The target, the gliding motility lipoprotein GldH from Bacteroidota (possibly one domain of it): MRPFLWVFLLGLSFSSCDSNRVYEDTIDFHKAYWLSDSVKSFDVNIPKANTEYNILFNIRNGVEYPHRNVYVYYTISDSTNNVLDEELRDFQLFHAKSGYPFGNGSGNIREHNFDLLIGYEFPYEGKFKISFEQYMRYDSLPQVFSIGIRVEKPE

The starting design, a 65-residue minibinder: QESPIYRVLRSFLSEEEAAEILAVLNQDSYRANRPKLKAFYRKFMRAKNKEEMLEAFEQFLKEVQ

Predicted complex (target, then binder):
């Protein structure tokens, strides 16, 4: 029996490092545009109250996206539709001066995971709604293929 | 680090004008009226010039008094 194979098998188990994920989902824009009156909502189940979570905003945009940034208004509501937190965010998708794309990926699409709220505490365990609206100056925001969220425990 | 609101204000307003408006928007009495503040943000983000931006701000002030 070779100890080399045992070390190799331990290396393969490293992929389970995503044990901090509480919730992750995306919503696709089949025609690749996000209308200003199109609110996108995620129903998130929080397993433990009064402990810190990191909430990340995900967006996949095309390299032909016509702006450098995206303004997004988020809302967190509880199960009785009380608003717990809401605010306007500004996420940079491209370098401001050069226009070179940020994010991950190759080809014509870039994926971004932005910090939305770091160290956020929910008041109870259970269901919450996290919603997003685009707040750009135009009704139709082109070259947006998906948005999403990730909720994770801090490490 | 910059407020998204401040950055947009600076597209048409001086540093001093933008700082004055942001200081007003950050007062507790104005921040507490979230529905009107959210509506102002939508209108303000769509302003095409300084005049439209200031009109949106003046309308907000009237609505929350």

The site lay across the target's strands and adjoining loops. The strands offered aromatic and aliphatic surface at Y71, Y73 and L88, along with the acidic E86, E87, D90 and E133. The loops contributed S36 and the stretch from Y135 to D139. The binder met this surface mainly with its first and third helices. Every structure and binding effect described here was inferred by computation, not observed in an experiment. Each trial began from the running best, initially the starting design, and its mutations were carried forward only if they improved on it.

Trial 1 scored F to Y at position 12, in helix 1, and the predicted verdict was neutral. The phenylalanine had made no lasting contact with the target, and the tyrosine only grazed target R137. The added hydroxyl seemed to find little to do at the rim of the site, and it was not kept.

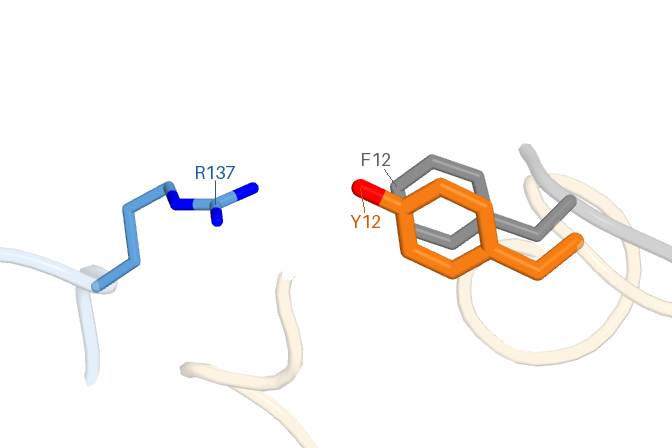
F to Y at position 12 near target R137, with the old side chain in gray, the new one in orange and the target in blue. Dashes in these pictures mark polar contacts in a single prediction; some don't hold up in repeat predictions, and the text doesn't count them.

In trial 2, our model suggested that K to V at position 38, in helix 3, severely hindered recognition of the target. The lysine had lain against target Y73 and Y135 and formed a salt bridge with target E133. With valine, the binder could not be placed reliably. A short, branched side chain presumably could neither span the tyrosines nor answer the acid's charge.

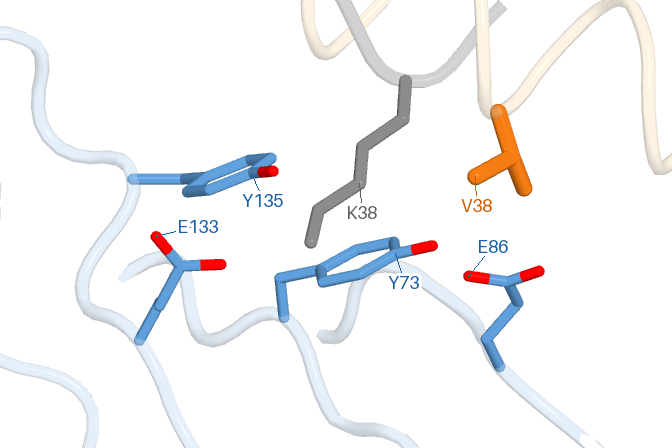
K to V at position 38, with target Y73, E86, E133 and Y135.

For R to E at position 46, in trial 3, the expected effect on affinity was strongly detrimental. This helix 3 arginine had hydrogen-bonded to target S36, rested against R137 and paired with D139. The variant had no dependable pose to inspect, but a carboxylate brought near target D139 would plausibly turn attraction into repulsion.

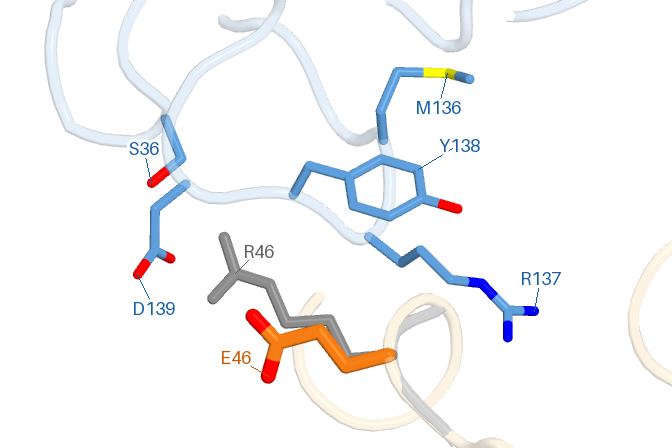
R to E at position 46, with target S36 and the loop from M136 to D139.

Trial 4 tested R to N at position 34, also in helix 3, and the verdict was a predicted loss. The arginine had made a hydrogen bond to target Y73, packing against E86 and a salt bridge with E87. Asparagine, shorter and uncharged, merely brushed target E86. Binder M45 picked up contact with target L88, apparently too little to compensate.

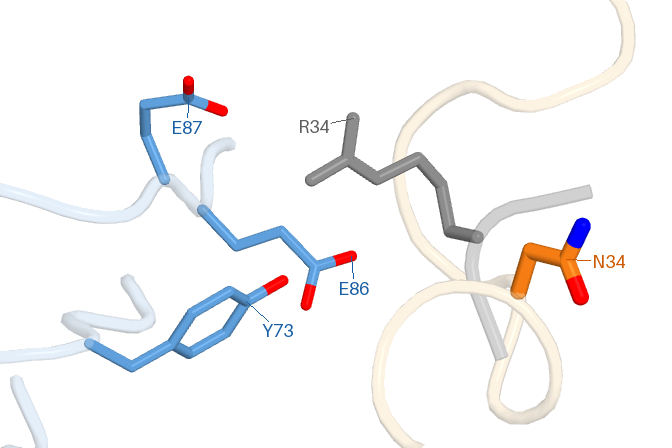
R to N at position 34, with target Y73, E86 and E87.

Trial 5 combined P to L at position 4 with R to K at position 31, and the model suggested that the pair hindered recognition. In helix 1, leucine kept the proline's contacts with target L88, R89 and D90 and added Y71, while binder M45 reached target L88. In the binder's loop, lysine gave up the arginine's salt bridge with target E87. The extra packing therefore brought no net benefit, though neither mutation could be blamed alone.

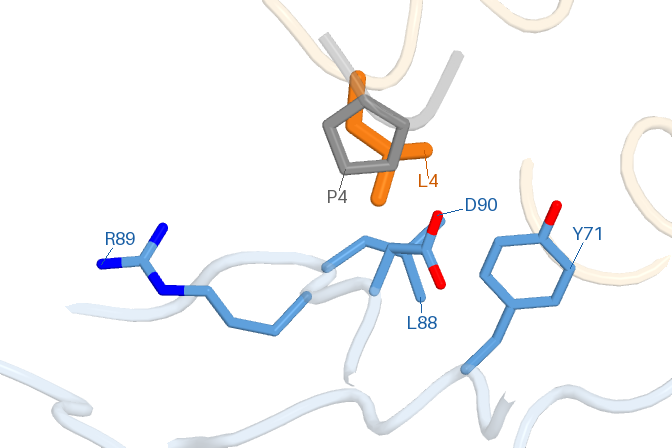
P to L at position 4, with target Y71, L88, R89 and D90.

The computed effect on affinity of I to L at position 5, in trial 6, was detrimental. The isoleucine, in helix 1, had sat against target L88, whereas leucine hardly reached it. The two side chains are alike in size and hydrophobicity, so the position of the branch probably mattered to the fit.

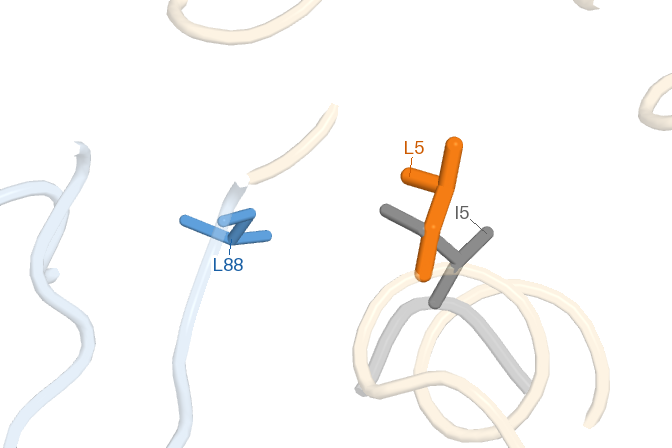
I to L at position 5, with target L88.

Trial 7 scored R to M at position 34 as a predicted loss. Methionine preserved the packing against target E86, but not the hydrogen bond to Y73 or the salt bridge with E87, and binder Y41 came away from target Y135. Taken with the asparagine result, this suggested that length alone was insufficient and that the position needed arginine's charged, hydrogen-bonding tip.

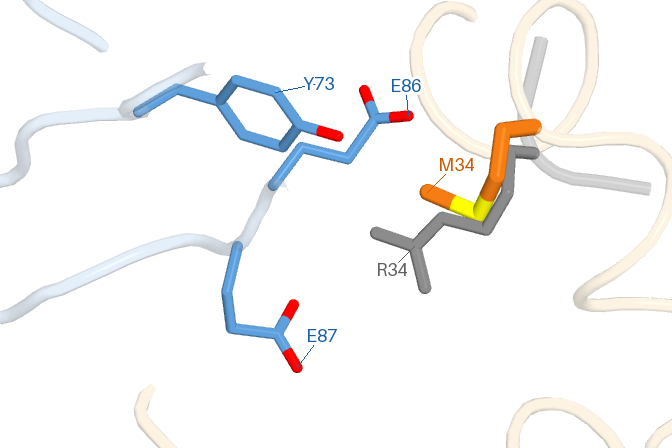
R to M at position 34, with target Y73, E86 and E87.

According to the model, R to G at position 42 weakened recognition in trial 8. From helix 3, the arginine had hydrogen-bonded to the backbone of target S36 and Q134, paired with E133 and leaned on Y135. Glycine retained just a faint touch on target Y135. Besides removing those polar links, it may have made the helix less stable.

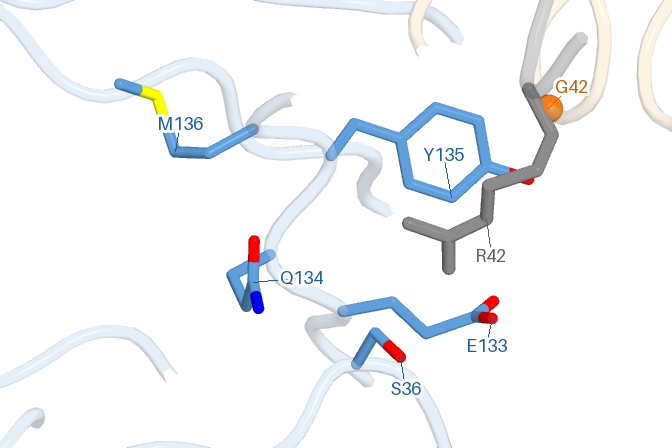
R to G at position 42, with target S36, E133, Q134 and Y135.

In trial 9, K to A at position 38 had a strongly detrimental effect on predicted affinity, and no convincing binding mode emerged. Alanine suits a helix well, so valine's poorer helix propensity was unlikely to be the whole explanation for trial 2. What both mutations removed was the long, charged side chain that had engaged target Y73, Y135 and E133.

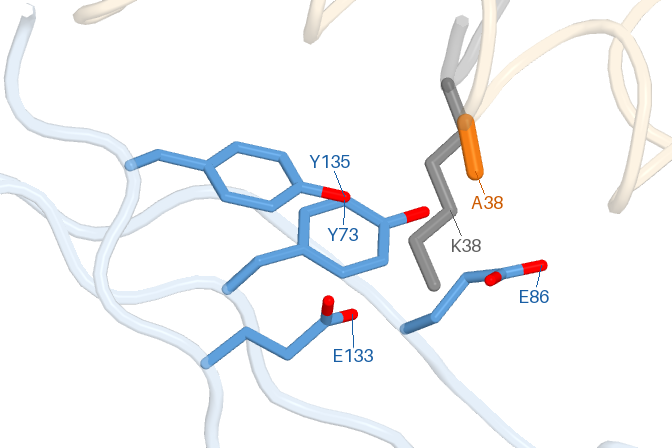
K to A at position 38, with target Y73, E86, E133 and Y135.

Trial 10 paired R to V at position 42 with K to Q at position 48, and the verdict was a large predicted loss. The complex could not be modelled with confidence. Valine had no means of reproducing the arginine's bonds to target S36, Q134 and E133, whereas binder K48, in a loop, had only skimmed target R137. That made position 42 the likelier cause, but the trial did not separate the two.

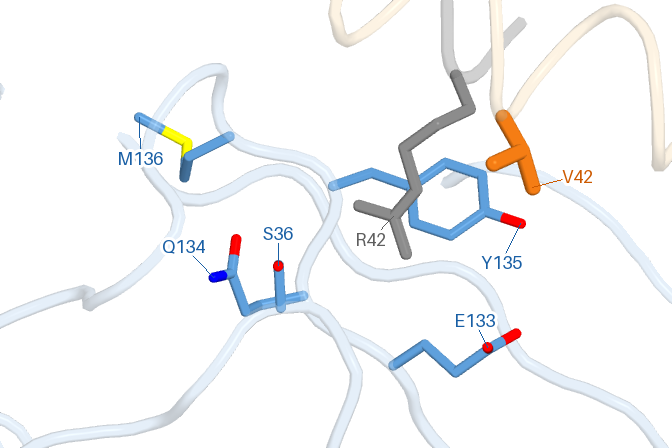
R to V at position 42, with target S36, E133, Q134 and Y135.

Our model suggested that K to G at position 38, in trial 11, greatly impaired recognition. Once more the binder found no reliable placement without the lysine's packing on the target tyrosines and its salt bridge with target E133. Valine, alanine and glycine had all fared alike, pointing to a need for reach, positive charge or both.

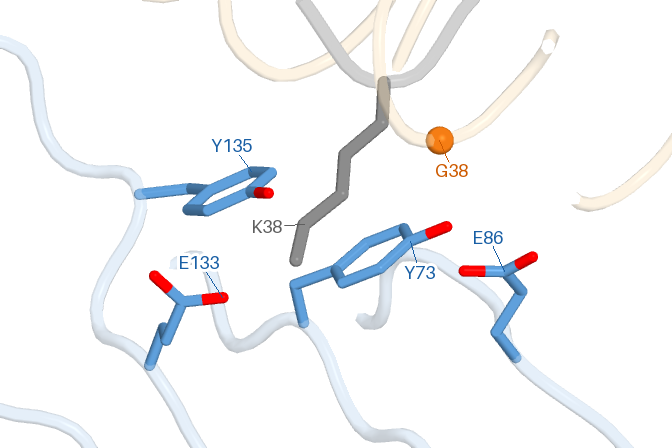
K to G at position 38, with target Y73, E86, E133 and Y135.

For R to K at position 42, in trial 12, the expected effect on affinity was detrimental. Lysine kept the salt bridge with target E133 and the packing on Y135, but lost the hydrogen bonds to the backbone of S36 and Q134. Binder Y41 also lost target Y135, while binder M45 gained target L88. Charge alone seemed insufficient here, probably because arginine's broad guanidinium group can donate hydrogen bonds over a wider span than an amine can.

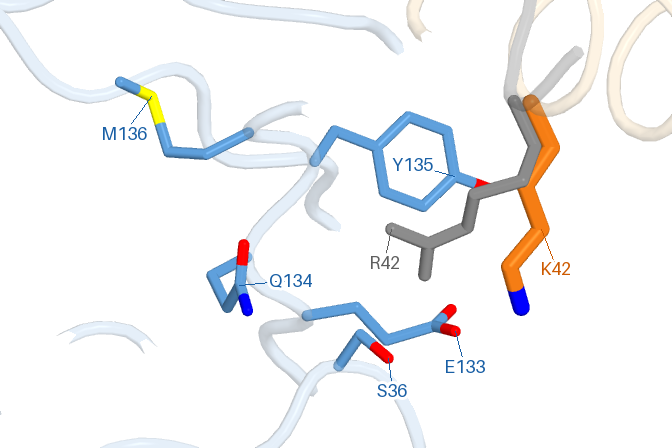
R to K at position 42, with target S36, E133, Q134 and Y135.

Trial 13 scored R to K at position 7, in helix 1, and the verdict was a predicted gain. Both residues formed a salt bridge with target D90, so the contacts at this position did not explain the improvement. Unlike binder R42, however, this arginine had no backbone hydrogen bonds to the target to forfeit. The design carrying K7 became the running best.

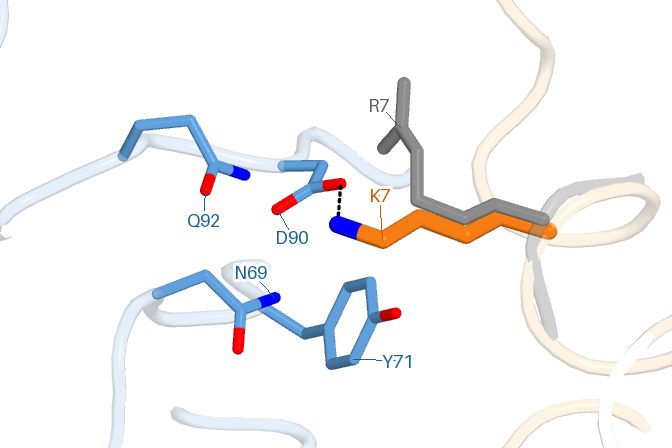
R to K at position 7, with target N69, Y71, D90 and Q92.

In trial 14, the model indicated that K to E at position 48 left recognition essentially unchanged. Either side chain made only glancing contact with target R137. An acid might have been expected to pair with that arginine, but no salt bridge appeared, and the running best retained K48.

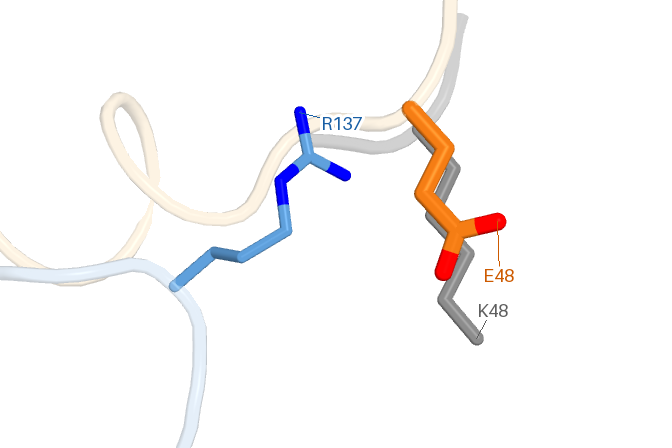
K to E at position 48, with target R137.

Trial 15 revisited F to Y at position 12, now alongside binder K7, and no effect on affinity was expected from the result. Tyrosine again brushed target R137 where phenylalanine had made no stable contact, and this time binder V8 lost its packing against target Y71. The mutation was set aside, having been neutral in both backgrounds.

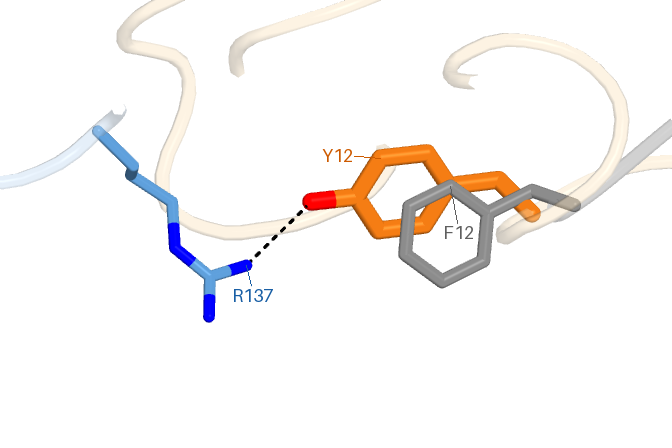
F to Y at position 12, with target R137.

Trial 16 tested M to Q at position 45 together with R to Y at position 46, both in helix 3, and returned a large predicted loss. Glutamine still lay against target Y71, as methionine had. Tyrosine kept the contact with target R137 but lost the hydrogen bond to S36 and the salt bridge with D139. The whole binder shifted, its K38 gaining a hydrogen bond to the backbone of target S36, and its R42 to the backbone of target M136 and R137. Meanwhile binder P4 and V8 left target Y71, and binder K7 parted from target D90. The new bonds apparently could not offset these losses, although the share of each mutation remained unresolved.

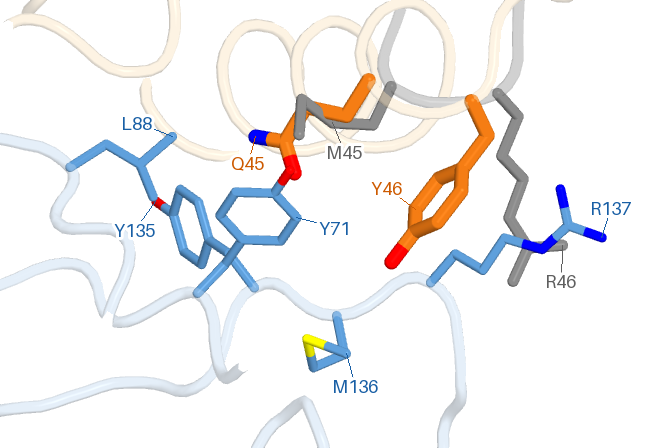
R to Y at position 46 and M to Q at position 45, with the old binder laid onto the new pose beside target Y71, L88, Y135, M136 and R137.

The model suggested that R to E at position 31 with M to R at position 45, in trial 17, severely hindered recognition. In the running best, R31 had only grazed target E87, and M45 had rested on target Y71. The variant gave no trustworthy pose. An acid near target E87 and a charge in place of hydrophobic packing were both plausible liabilities, and either or both could have been responsible.

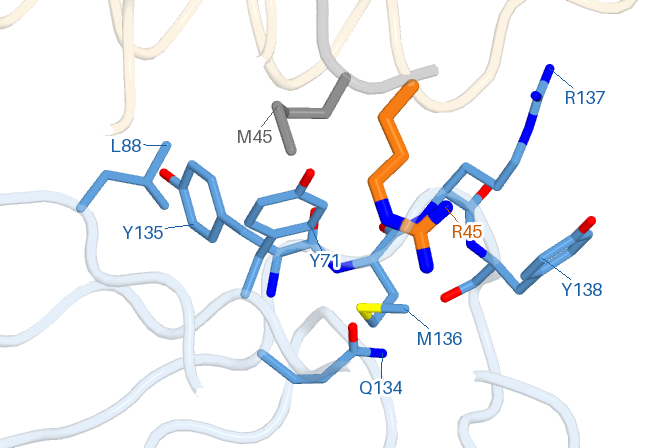
M to R at position 45, with the variant laid onto the earlier design's pose beside target Y71, L88 and Q134 to Y138.

In trial 18, S to P at position 29 with R to Q at position 31 had a beneficial effect on predicted affinity. Neither serine nor proline held any steady contact with the target, and glutamine dropped the arginine's marginal touch on target E87. The contacts thus offered no explanation. Proline may have stiffened the binder loop that held both positions, but neither mutation was tested alone. Both joined K7 in the running best.

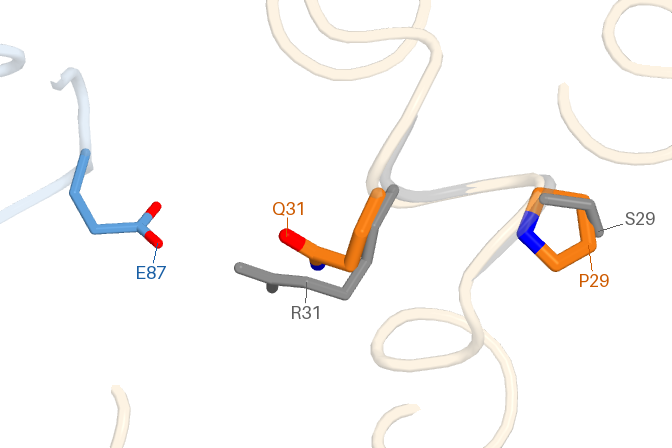
R to Q at position 31 and S to P at position 29, with target E87.

Trial 19 scored F to L at position 44, in helix 3, as a predicted gain. Neither residue engaged the target in a sustained way, but the neighbouring binder M45 gained packing against target L88. The smaller side chain may have let the helix settle differently. That same M45 contact had also appeared in poorer variants, so it was at most a partial explanation. L44 was kept.

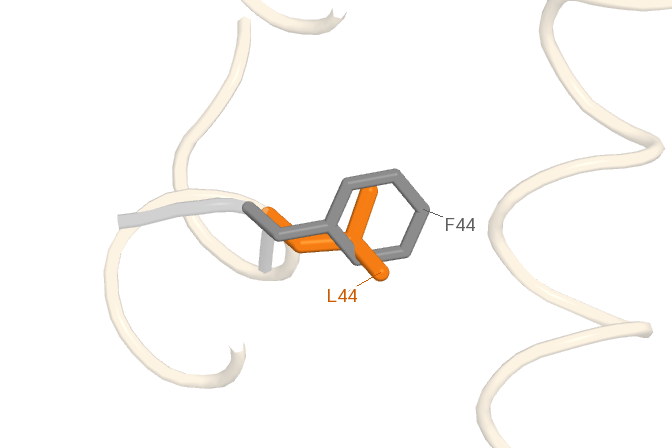
F to L at position 44, with no target residue close enough to be drawn.

The best design overall carried R to K at position 7, S to P at position 29, R to Q at position 31 and F to L at position 44. It was predicted to be far better than the start, and its interface was modelled with confidence.

Its sequence: QESPIYKVLRSFLSEEEAAEILAVLNQDPYQANRPKLKAFYRKLMRAKNKEEMLEAFEQFLKEVQ

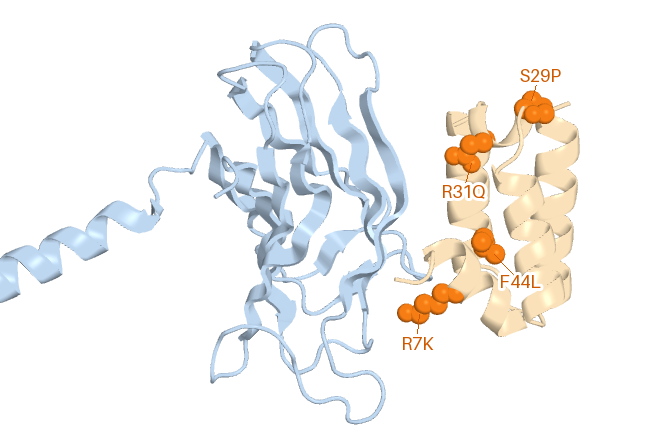
The whole final complex, with the target in pale blue, the binder in pale orange and the side chains that differ from the start as orange spheres.

What the predictions favored against GldH was, above all, a row of long, basic side chains on binder helix 3, meeting the target's acids and tyrosines. Position 38 called for lysine, lying on target Y73 and Y135 and pairing with E133. Arginine was preferred at position 34 for target Y73 and E87, at position 42 for target E133 and the nearby backbone, and at position 46 for target S36 and D139. Binder Y41 and M45 supplied aromatic and hydrophobic packing on the target tyrosines, with M45 also reaching target L88, and the backbone of binder R46 and A47 hydrogen-bonded to target R137.

On helix 1, the favored arrangement placed P4, I5 and V8 over the patch formed by target Y71 and L88, with isoleucine preferred to leucine at position 5, and lysine to arginine at position 7 opposite target D90. Away from direct contact, the predictions favored leucine at binder position 44 and the pairing of P29 with Q31, and were indifferent to the single mutations tried at positions 12 and 48. They argued against shortening or neutralizing the basic side chains at positions 34, 38 and 42, reversing the charge at 46, or treating lysine as a substitute for an arginine that also hydrogen-bonded to the target's backbone.